User: A methionine sits on a helix of my target, between a lysine and an isoleucine. What does an antibody need to recognize the surface around it? The target is the Rv2525c-like glycoside hydrolase-like domain-containing protein of Paenibacillus athensensis, possibly just one domain of it.

Target: MRMAVGLDSSVNLERVIKQIVQEGYHFAGRYYCQTDHPKLLTPSEARAISAAGVYIVALWKNGYPSSSGYFTYHTGLEDAQMAYNYAKMIIGQPAATPIYFAVDYDAPLEDARGCISEYFRGIVEGIKAATERHGVQYDIGIYGSASVCETVMNQFTDITYAWLSASPGWSDSREFEKWNLKQGPGTTVSGIDIETVVSNGNGGGFKIG

Starting antibody Fv: VH: QVQLQESGAEVMKPGASVKISCKATGYRFIAMTSEWVKQRPGHGLEWIGEIFLGSGKTYYNEKFKGKATFTADTSSNTAYMQLSSLTSEDSAVYYCARSLVVLSYWGQGTTLTVSS VL: DIELTQSPATLSVTPGDSVSLSCRASQSVSFLLHWYQQKSHESPRLLIKYYKFLESGIPSRFSGSGSGTDFTLSINSVETEDFGMYFCQQQYKAQTTFGGGTKLEIK

Folding the sequences together gives this model.
Amino acid sequence: MRMAVGLDSSVNLERVIKQIVQEGYHFAGRYYCQTDHPKLLTPSEARAISAAGVYIVALWKNGYPSSSGYFTYHTGLEDAQMAYNYAKMIIGQPAATPIYFAVDYDAPLEDARGCISEYFRGIVEGIKAATERHGVQYDIGIYGSASVCETVMNQFTDITYAWLSASPGWSDSREFEKWNLKQGPGTTVSGIDIETVVSNGNGGGFKIG
Amino acid sequence: QVQLQESGAEVMKPGASVKISCKATGYRFIAMTSEWVKQRPGHGLEWIGEIFLGSGKTYYNEKFKGKATFTADTSSNTAYMQLSSLTSEDSAVYYCARSLVVLSYWGQGTTLTVSS
Amino acid sequence: DIELTQSPATLSVTPGDSVSLSCRASQSVSFLLHWYQQKSHESPRLLIKYYKFLESGIPSRFSGSGSGTDFTLSINSVETEDFGMYFCQQQYKAQTTFGGGTKLEIK
Repeated sequence: MRMAVGLDSSVNLERVIKQIVQEGYHFAGRYYCQTDHPKLLTPSEARAISAAGVYIVALWKNGYPSSSGYFTYHTGLEDAQMAYNYAKMIIGQPAATPIYFAVDYDAPLEDARGCISEYFRGIVEGIKAATERHGVQYDIGIYGSASVCETVMNQFTDITYAWLSASPGWSDSREFEKWNLKQGPGTTVSGIDIETVVSNGNGGGFKIG
Repeated sequence: QVQLQESGAEVMKPGASVKISCKATGYRFIAMTSEWVKQRPGHGLEWIGEIFLGSGKTYYNEKFKGKATFTADTSSNTAYMQLSSLTSEDSAVYYCARSLVVLSYWGQGTTLTVSS
Repeated sequence: DIELTQSPATLSVTPGDSVSLSCRASQSVSFLLHWYQQKSHESPRLLIKYYKFLESGIPSRFSGSGSGTDFTLSINSVETEDFGMYFCQQQYKAQTTFGGGTKLEIK
């Protein structure tokens, strides 16, 4: 398996994309969300990243997916539809590429089997409904601990991409081998804080244009 | 949190064109659509189509293709619908609505009367 | 196009009665059905999304149920402010459609 190195960023990369390429990053994880938040991937930025030969990996992270209260079936339905609409109608994300959905805390197994599974049931159904409505298919990924990714992917065959968080202090004794992306240590590029990311060669990156 | 103000009532002759505006104030959501709905007296609601405000991409009900044209001015947070080649069948109340996933926010309606 | 048939067309009730309004789809719309209220001389207002989830600020006397092709809006103990038109909407197909409406009136 050949590993590829990329990054994820909560900051617009347009002005630093040349340095990102010079430092050997092949893909950039960027955010979708419902508001004009500084982390939001913009169409202009997506064009600049793609023109530089760097792939984009889309991560939906809206509100605070950092505690059990966020995760409900209803929220999953709405997150799926909003992420789909942004991907297709705003960014132009190509078919058959994933949108990752974030579980941004060290969730216990009861949450993974409970509220988080209900949320991803909503995601799966919401993406299917949006596909029926608009005709473009996107794959579904999950970002989180190895335990959460394994638990949810075992429940839903429609979830085919895993992005492992490397957050300090998260406990995970399982050996989970089905990851596509794995978050590494933080560093900077031209004064912008980023997290490094390793791909197994199939992280689901895309280009537009 | 989002309020929609439509332009005022219009009285038009057959064959003319009219442009209805819908200005939003309050919270701004980047992925929000502007939707348009027709309601004739004694009839239900009829979806005309939508425009994605962030990209300008449009979707039209097949019945209204060639009749309705959507535009938007993102700097003023205003959406527009132009109706062309007006006939008496176009006499209706026209609502704008804004949506992230469902039609949560509605304008007050614009009454259009087309008479010879 | 997916046709939504609402019944009854008119429902005459006394305040305090409990009522059910029907919306039937010509084909499955899964759970992508929403309910709107329109009072006289007002714009439509979203009541229920995804057939059963109340919109914020909607009184708990409203509820929704059903699935697939058959959906019901229920009002437990109708209040005078509830009179008006009720519309269902499907969002399953790109060409969204509304039902013909049910008028809830005092009598």

Model: The structures and rankings here are all predictions, untested by experiment. Numbering runs sequentially along each chain, with antibody residues marked heavy or light. Each variant is compared with the running best, initially the starting design.

User: What does light Tyr50Thr + Phe53Leu do?

Model: The starting design has no reliable placement on the target, so neither ring has assignable contacts. The variant ranks lower. It has no reliable placement either, which leaves the drop unexplained.

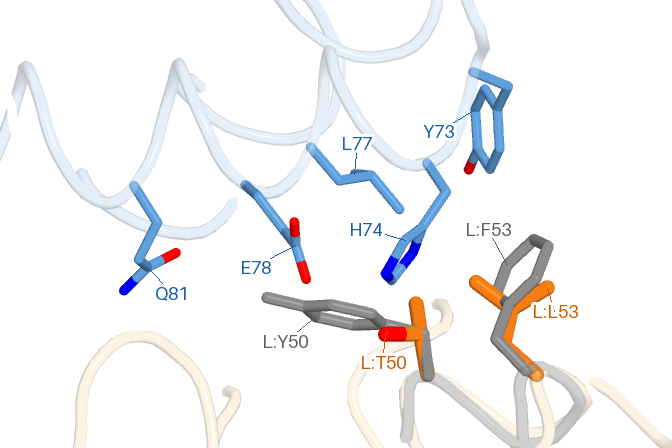
Light Tyr50Thr + Phe53Leu, old side chains gray and new ones orange, with target Tyr73, His74, Leu77, Glu78 and Gln81 in blue. Dashes in these pictures mark polar contacts in a single prediction; some don't hold up in repeat predictions, and the text doesn't count them.

User: And heavy Ile30Pro + light Ala94Phe?

Model: Again the old contacts are unknown. This pair ranks far higher and becomes the running best. The antibody now docks convincingly, with heavy Pro30 against target loop residues Thr35, Asp36 and Leu40, while light Phe94 grazes target Arg133. Proline restricts the backbone and may stiffen its loop in a useful shape, but the two swaps cannot be credited separately.

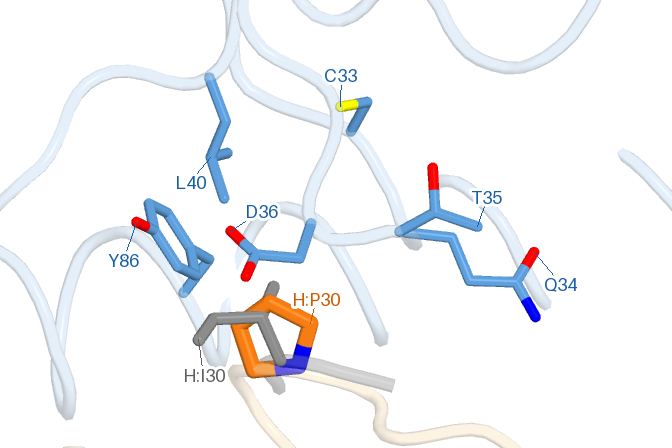
Heavy Ile30Pro with target Gln34, Thr35, Asp36 and Leu40.

User: What about heavy Pro30Leu + Ser55Trp + light Phe31Ile?

Model: Besides the proline's loop contacts, heavy Ser55 hydrogen-bonds to the target's Met89 backbone and touches its Ile90, and light Phe31 lies against target Leu77, Glu125 and Ala129. The variant ranks far lower and loses its dependable pose. Tryptophan may be too bulky for the serine's place, though any of the swaps could contribute.

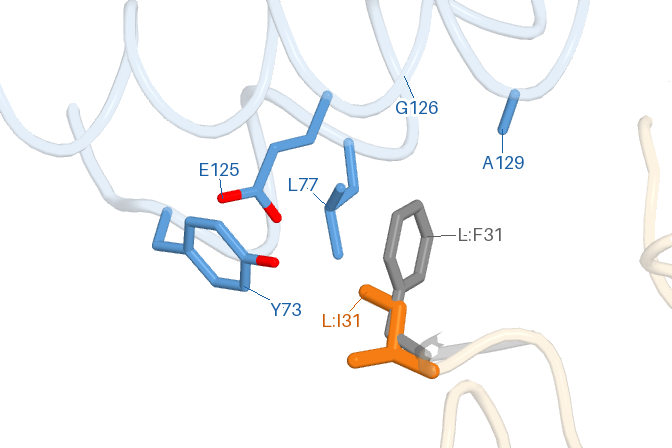
Light Phe31Ile, overlaid on the earlier design's pose, with target Leu77, Glu125 and Ala129.

User: How does heavy Ala31Val fare?

Model: The alanine just brushes target Tyr86 and Ile90. The ranking stays about level, so alanine remains. Valine rests against target Asn85 and Tyr86, but heavy Leu100 loses target Gln34, perhaps cancelling the gain.

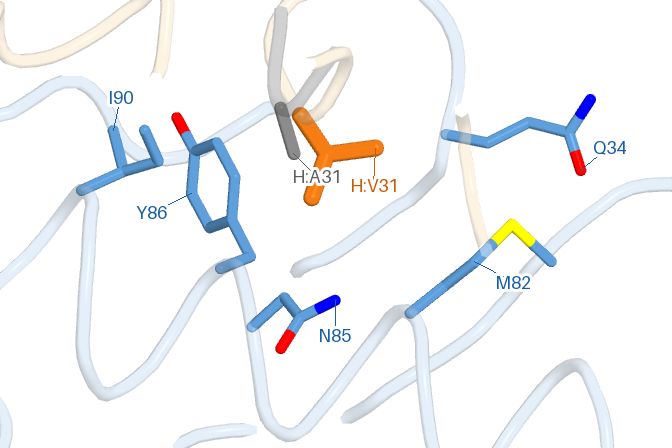
Heavy Ala31Val with target Asn85, Tyr86 and Ile90.

User: What happens with heavy Phe29Tyr + Gly54Gln + Lys57Ile?

Model: Heavy Phe29 leans on target Gln34, heavy Gly54 skims target Ile90, and heavy Lys57 scarcely reaches target Lys88 and Met89. The variant ranks higher, and all three swaps carry forward.

The tyrosine and glutamine keep the old contacts, while heavy Ile57 settles against target Met89. Heavy Pro30 trades target Asp36 for Gln34 and Tyr86, the heavy Ala31 backbone hydrogen-bonds to target Gln34, and light Phe31 loses target Ala129. Isoleucine plausibly suits the methionine and removes a positive charge near the target's lysine, but its share is not isolated.

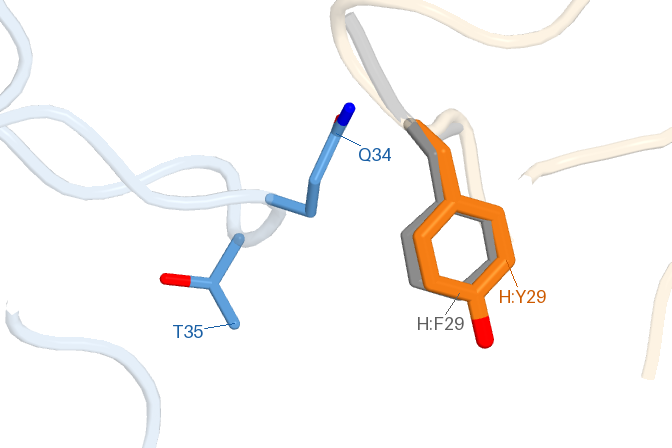
Heavy Phe29Tyr with target Gln34 and Thr35.

User: And light Leu32Met?

Model: The leucine makes only glancing contact with target Gln81 and Ala129. Methionine ranks far higher and joins the running best. It fits against target Ala129, and light Tyr50 gains a hydrogen bond to target Glu78. The flexible, unbranched chain probably fits better and lets nearby residues settle.

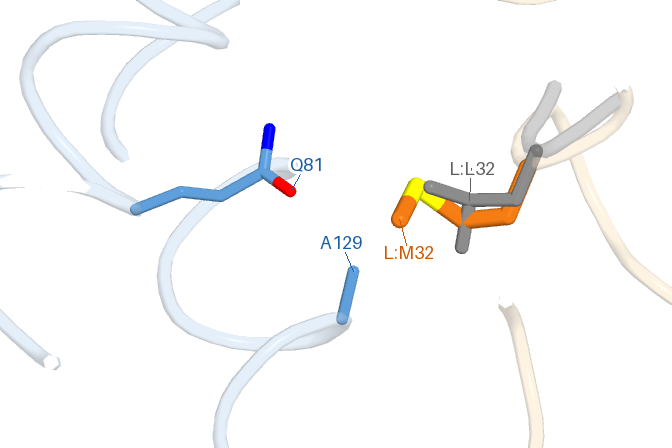
Light Leu32Met with target Gln81 and Ala129.

User: What does light Phe31Ile do alone?

Model: In the running best, the ring covers target Leu77, Glu125 and Ala129. The variant ranks about the same, and phenylalanine stays. Isoleucine keeps only target Leu77, suggesting that the other two contacts are dispensable and that this swap alone did not cause the earlier collapse.

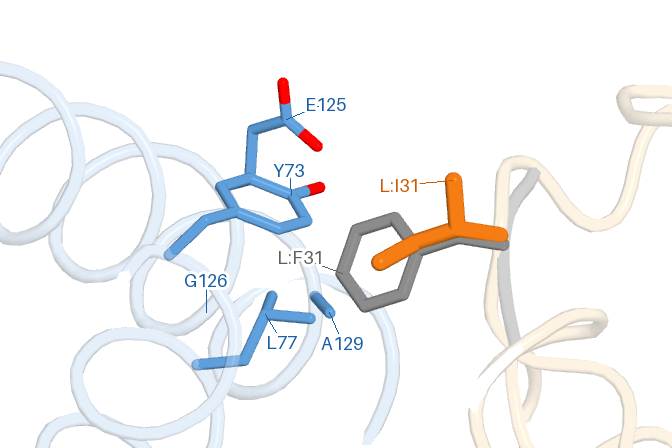
Light Phe31Ile with target Leu77, Glu125 and Ala129.

User: How about heavy Ser55Ile + light Tyr50Phe + Phe53Leu?

Model: Heavy Ser55 bonds to the target's Met89 backbone. Light Tyr50 lies against target His74, Leu77 and Glu78 and hydrogen-bonds to Glu78 and Gln81, while light Phe53 meets target Tyr73 and His74. This combination ranks far lower, with no trustworthy pose. Removing two hydrogen-bonding hydroxyls is a plausible cause, though the lost ring may matter too.

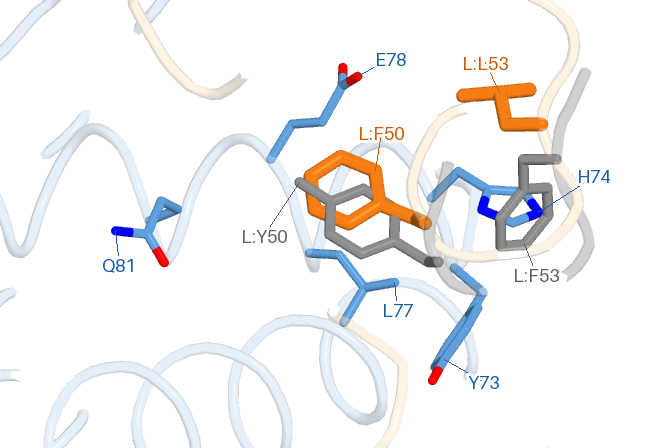
Light Tyr50Phe + Phe53Leu with target Tyr73, His74, Glu78 and Gln81.

User: And light Phe53Ile by itself?

Model: The phenylalanine rests on target Tyr73 and His74. Isoleucine ranks lower and retains only the histidine contact. A flat ring probably suits this aromatic patch better than a branched aliphatic chain.

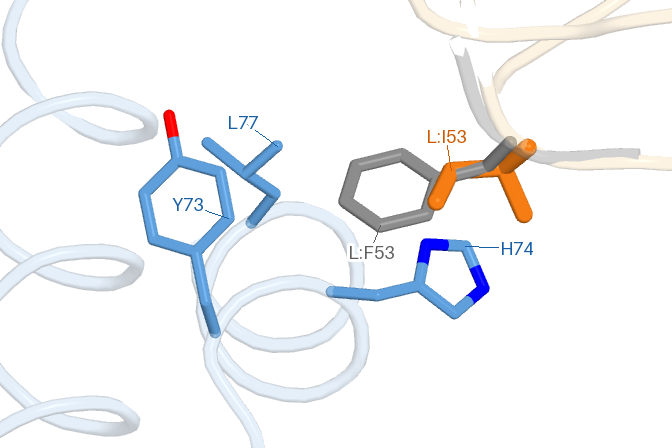
Light Phe53Ile with target Tyr73, His74 and Leu77.

User: What comes of heavy Ser55Met?

Model: The serine's contact is its hydrogen bond to the target's Met89 backbone. With methionine, the design ranks lower. The bond gives way to packing against target Pro43 and Ile90, and other contacts shift: heavy Pro30, for example, loses target Gln34 and Tyr86 but regains Asp36. A small polar residue seems to fit better here than a long greasy one.

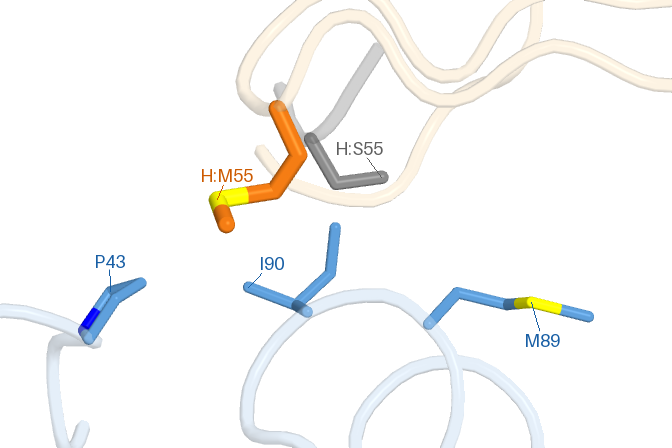
Heavy Ser55Met with target Pro43, Met89 and Ile90.

User: What about heavy Arg28Lys + Leu100Glu + light Phe31Leu?

Model: Heavy Arg28 grazes target Asp36, heavy Leu100 sits against target Gln34 and Met82, and light Phe31 covers target Leu77, Glu125 and Ala129. The variant ranks far lower and cannot be placed reliably. Putting a charge beside the target's methionine is a likely cost, though no variant tests that alone.

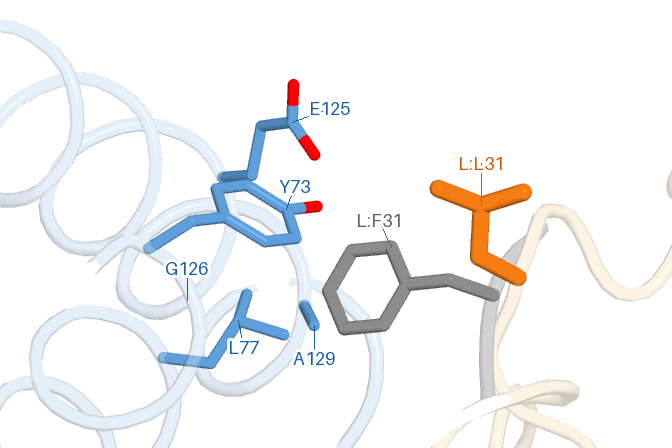
Light Phe31Leu, overlaid on the earlier design's pose, with target Leu77, Glu125 and Ala129.

User: How does heavy Pro30Thr + light Phe53Tyr + Phe94Tyr fare?

Model: Heavy Pro30 contacts target Gln34, Thr35, Leu40 and Tyr86, light Phe53 meets target Tyr73 and His74, and light Phe94 brushes target Arg133. The result is roughly a tie, so none is kept.

Threonine hydrogen-bonds to the target backbone at Cys33 and Gln34 but loses Leu40, and light Tyr53 loses target Tyr73. Target Arg133 gains packing from light Tyr94 and a salt bridge from heavy Glu50. Gains and losses may balance.

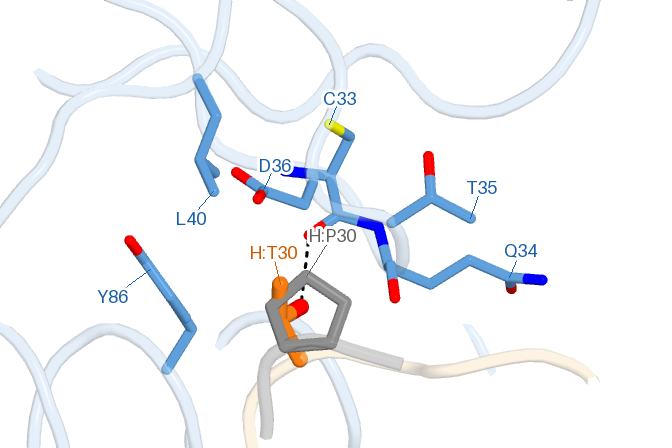
Heavy Pro30Thr with target Cys33, Gln34, Thr35, Leu40 and Tyr86.

User: And heavy Pro30Thr + Ala31Tyr + Ser55Asn?

Model: The proline and serine have the contacts already described, while heavy Ala31 touches target Tyr86 and Ile90 and bonds through its backbone to target Gln34. This set ranks lower.

Threonine bonds to target Gln34, and asparagine preserves the bond to target Met89. Heavy Tyr31 meets target Asn85 and Ile90 but loses the backbone bond, and heavy Phe52, Ile57 and Val101 each lose a contact. Added bulk may displace these neighbours, though no single swap can be blamed.

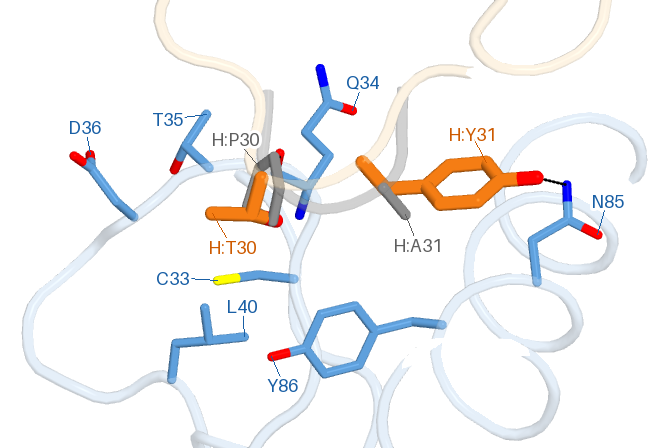
Heavy Pro30Thr + Ala31Tyr with target Gln34, Thr35, Asn85 and Tyr86.

User: What does heavy Tyr59His do?

Model: The tyrosine hydrogen-bonds to target Lys88 and leans on target Met89. The rank hardly moves, and tyrosine stays. Histidine keeps the methionine contact without the bond, while heavy Ser55 picks up target Ile90. The bond therefore looks dispensable.

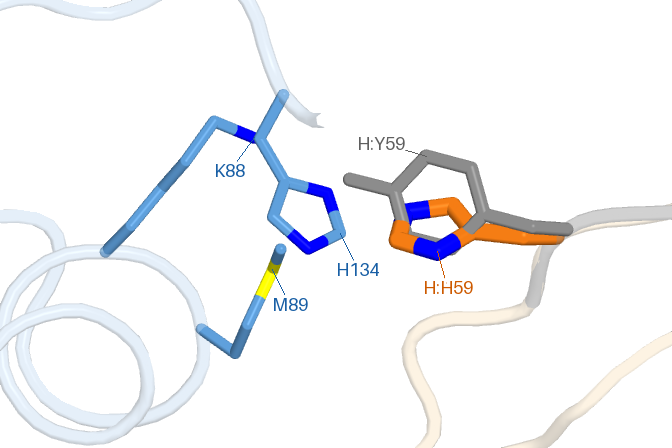
Heavy Tyr59His with target Lys88, Met89 and His134.

User: And heavy Phe52Leu?

Model: The ring lies across target Asn85 and Met89. Leucine ranks lower. It reaches target Met89 and Ile90, and the heavy Leu100 backbone gains a bond to target Asn85, but heavy Ser55, Ile57 and Tyr59 all lose their hold on the methionine. The ring may position that whole cluster.

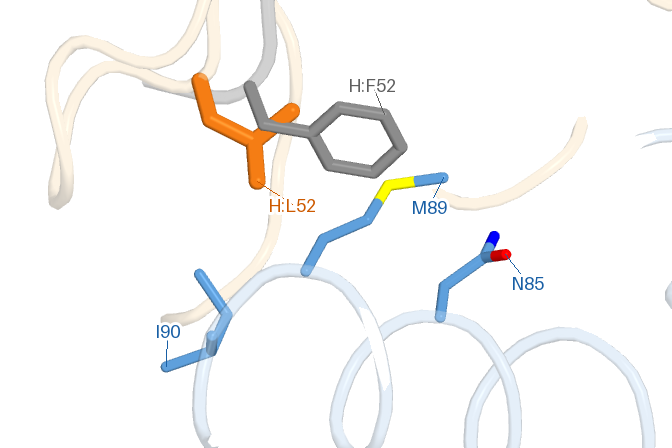
Heavy Phe52Leu with target Asn85, Met89 and Ile90.

User: What about heavy Tyr29Thr + light Phe94Gln?

Model: Heavy Tyr29 rests on target Gln34, and light Phe94 skims target Arg133. The variant ranks about level and is not adopted. Threonine keeps the tyrosine's contact, glutamine grazes target Arg133 and His134, and heavy Pro30 trades target Gln34 for Asp36. Neither ring appears essential.

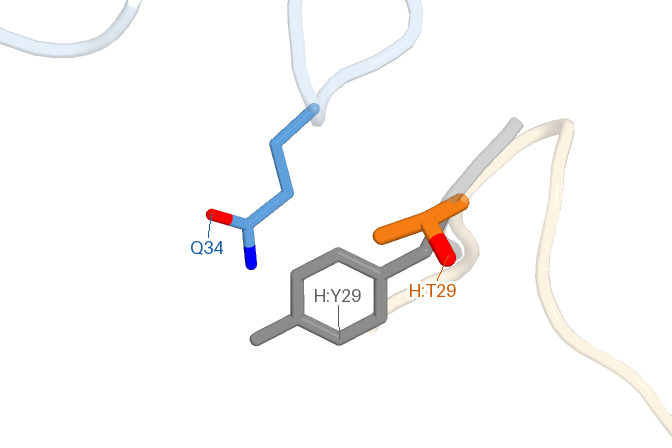
Heavy Tyr29Thr with target Gln34.

User: Which design ranks highest overall?

Model: The one carrying heavy Phe29Tyr + Ile30Pro + Gly54Gln + Lys57Ile and light Leu32Met + Ala94Phe. It ranks far higher than the start, with a confidently predicted interface.

Final design: VH: QVQLQESGAEVMKPGASVKISCKATGYRYPAMTSEWVKQRPGHGLEWIGEIFLQSGITYYNEKFKGKATFTADTSSNTAYMQLSSLTSEDSAVYYCARSLVVLSYWGQGTTLTVSS VL: DIELTQSPATLSVTPGDSVSLSCRASQSVSFMLHWYQQKSHESPRLLIKYYKFLESGIPSRFSGSGSGTDFTLSINSVETEDFGMYFCQQQYKFQTTFGGGTKLEIK

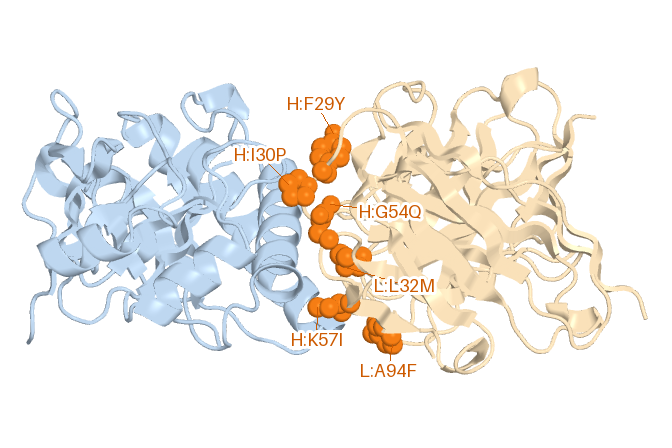
The whole final complex, target pale blue and antibody pale orange, with side chains that differ from the start as orange spheres.

User: So what does this target want from a binder?

Model: The predictions favor surrounding target Met89 with an aromatic heavy Phe52, a hydrophobic heavy Ile57 and a ring at heavy position 59, while a small heavy Ser55 bonds to its backbone. Near target Gln34, they favor compact residues at heavy positions 30 and 31 and a nonpolar heavy Leu100.

On the light chain, they favor flexible Met32 against target Ala129, a ring at position 53 beside target His74, and Tyr50 bonding to target Glu78 and Gln81. Light Lys49 and Lys93 form modelled salt bridges with target Glu78 and Glu132 respectively, though no swap tests them. Heavy position 29 and light positions 31 and 94 look tolerant.

Single swaps argue against trading the rings of heavy Phe52 or light Phe53 for branched chains, and against a long hydrophobic residue at heavy position 55. Combined swaps warn, less certainly, against bulk at heavy position 31, negative charge at heavy position 100 and removing the hydroxyl of light Tyr50.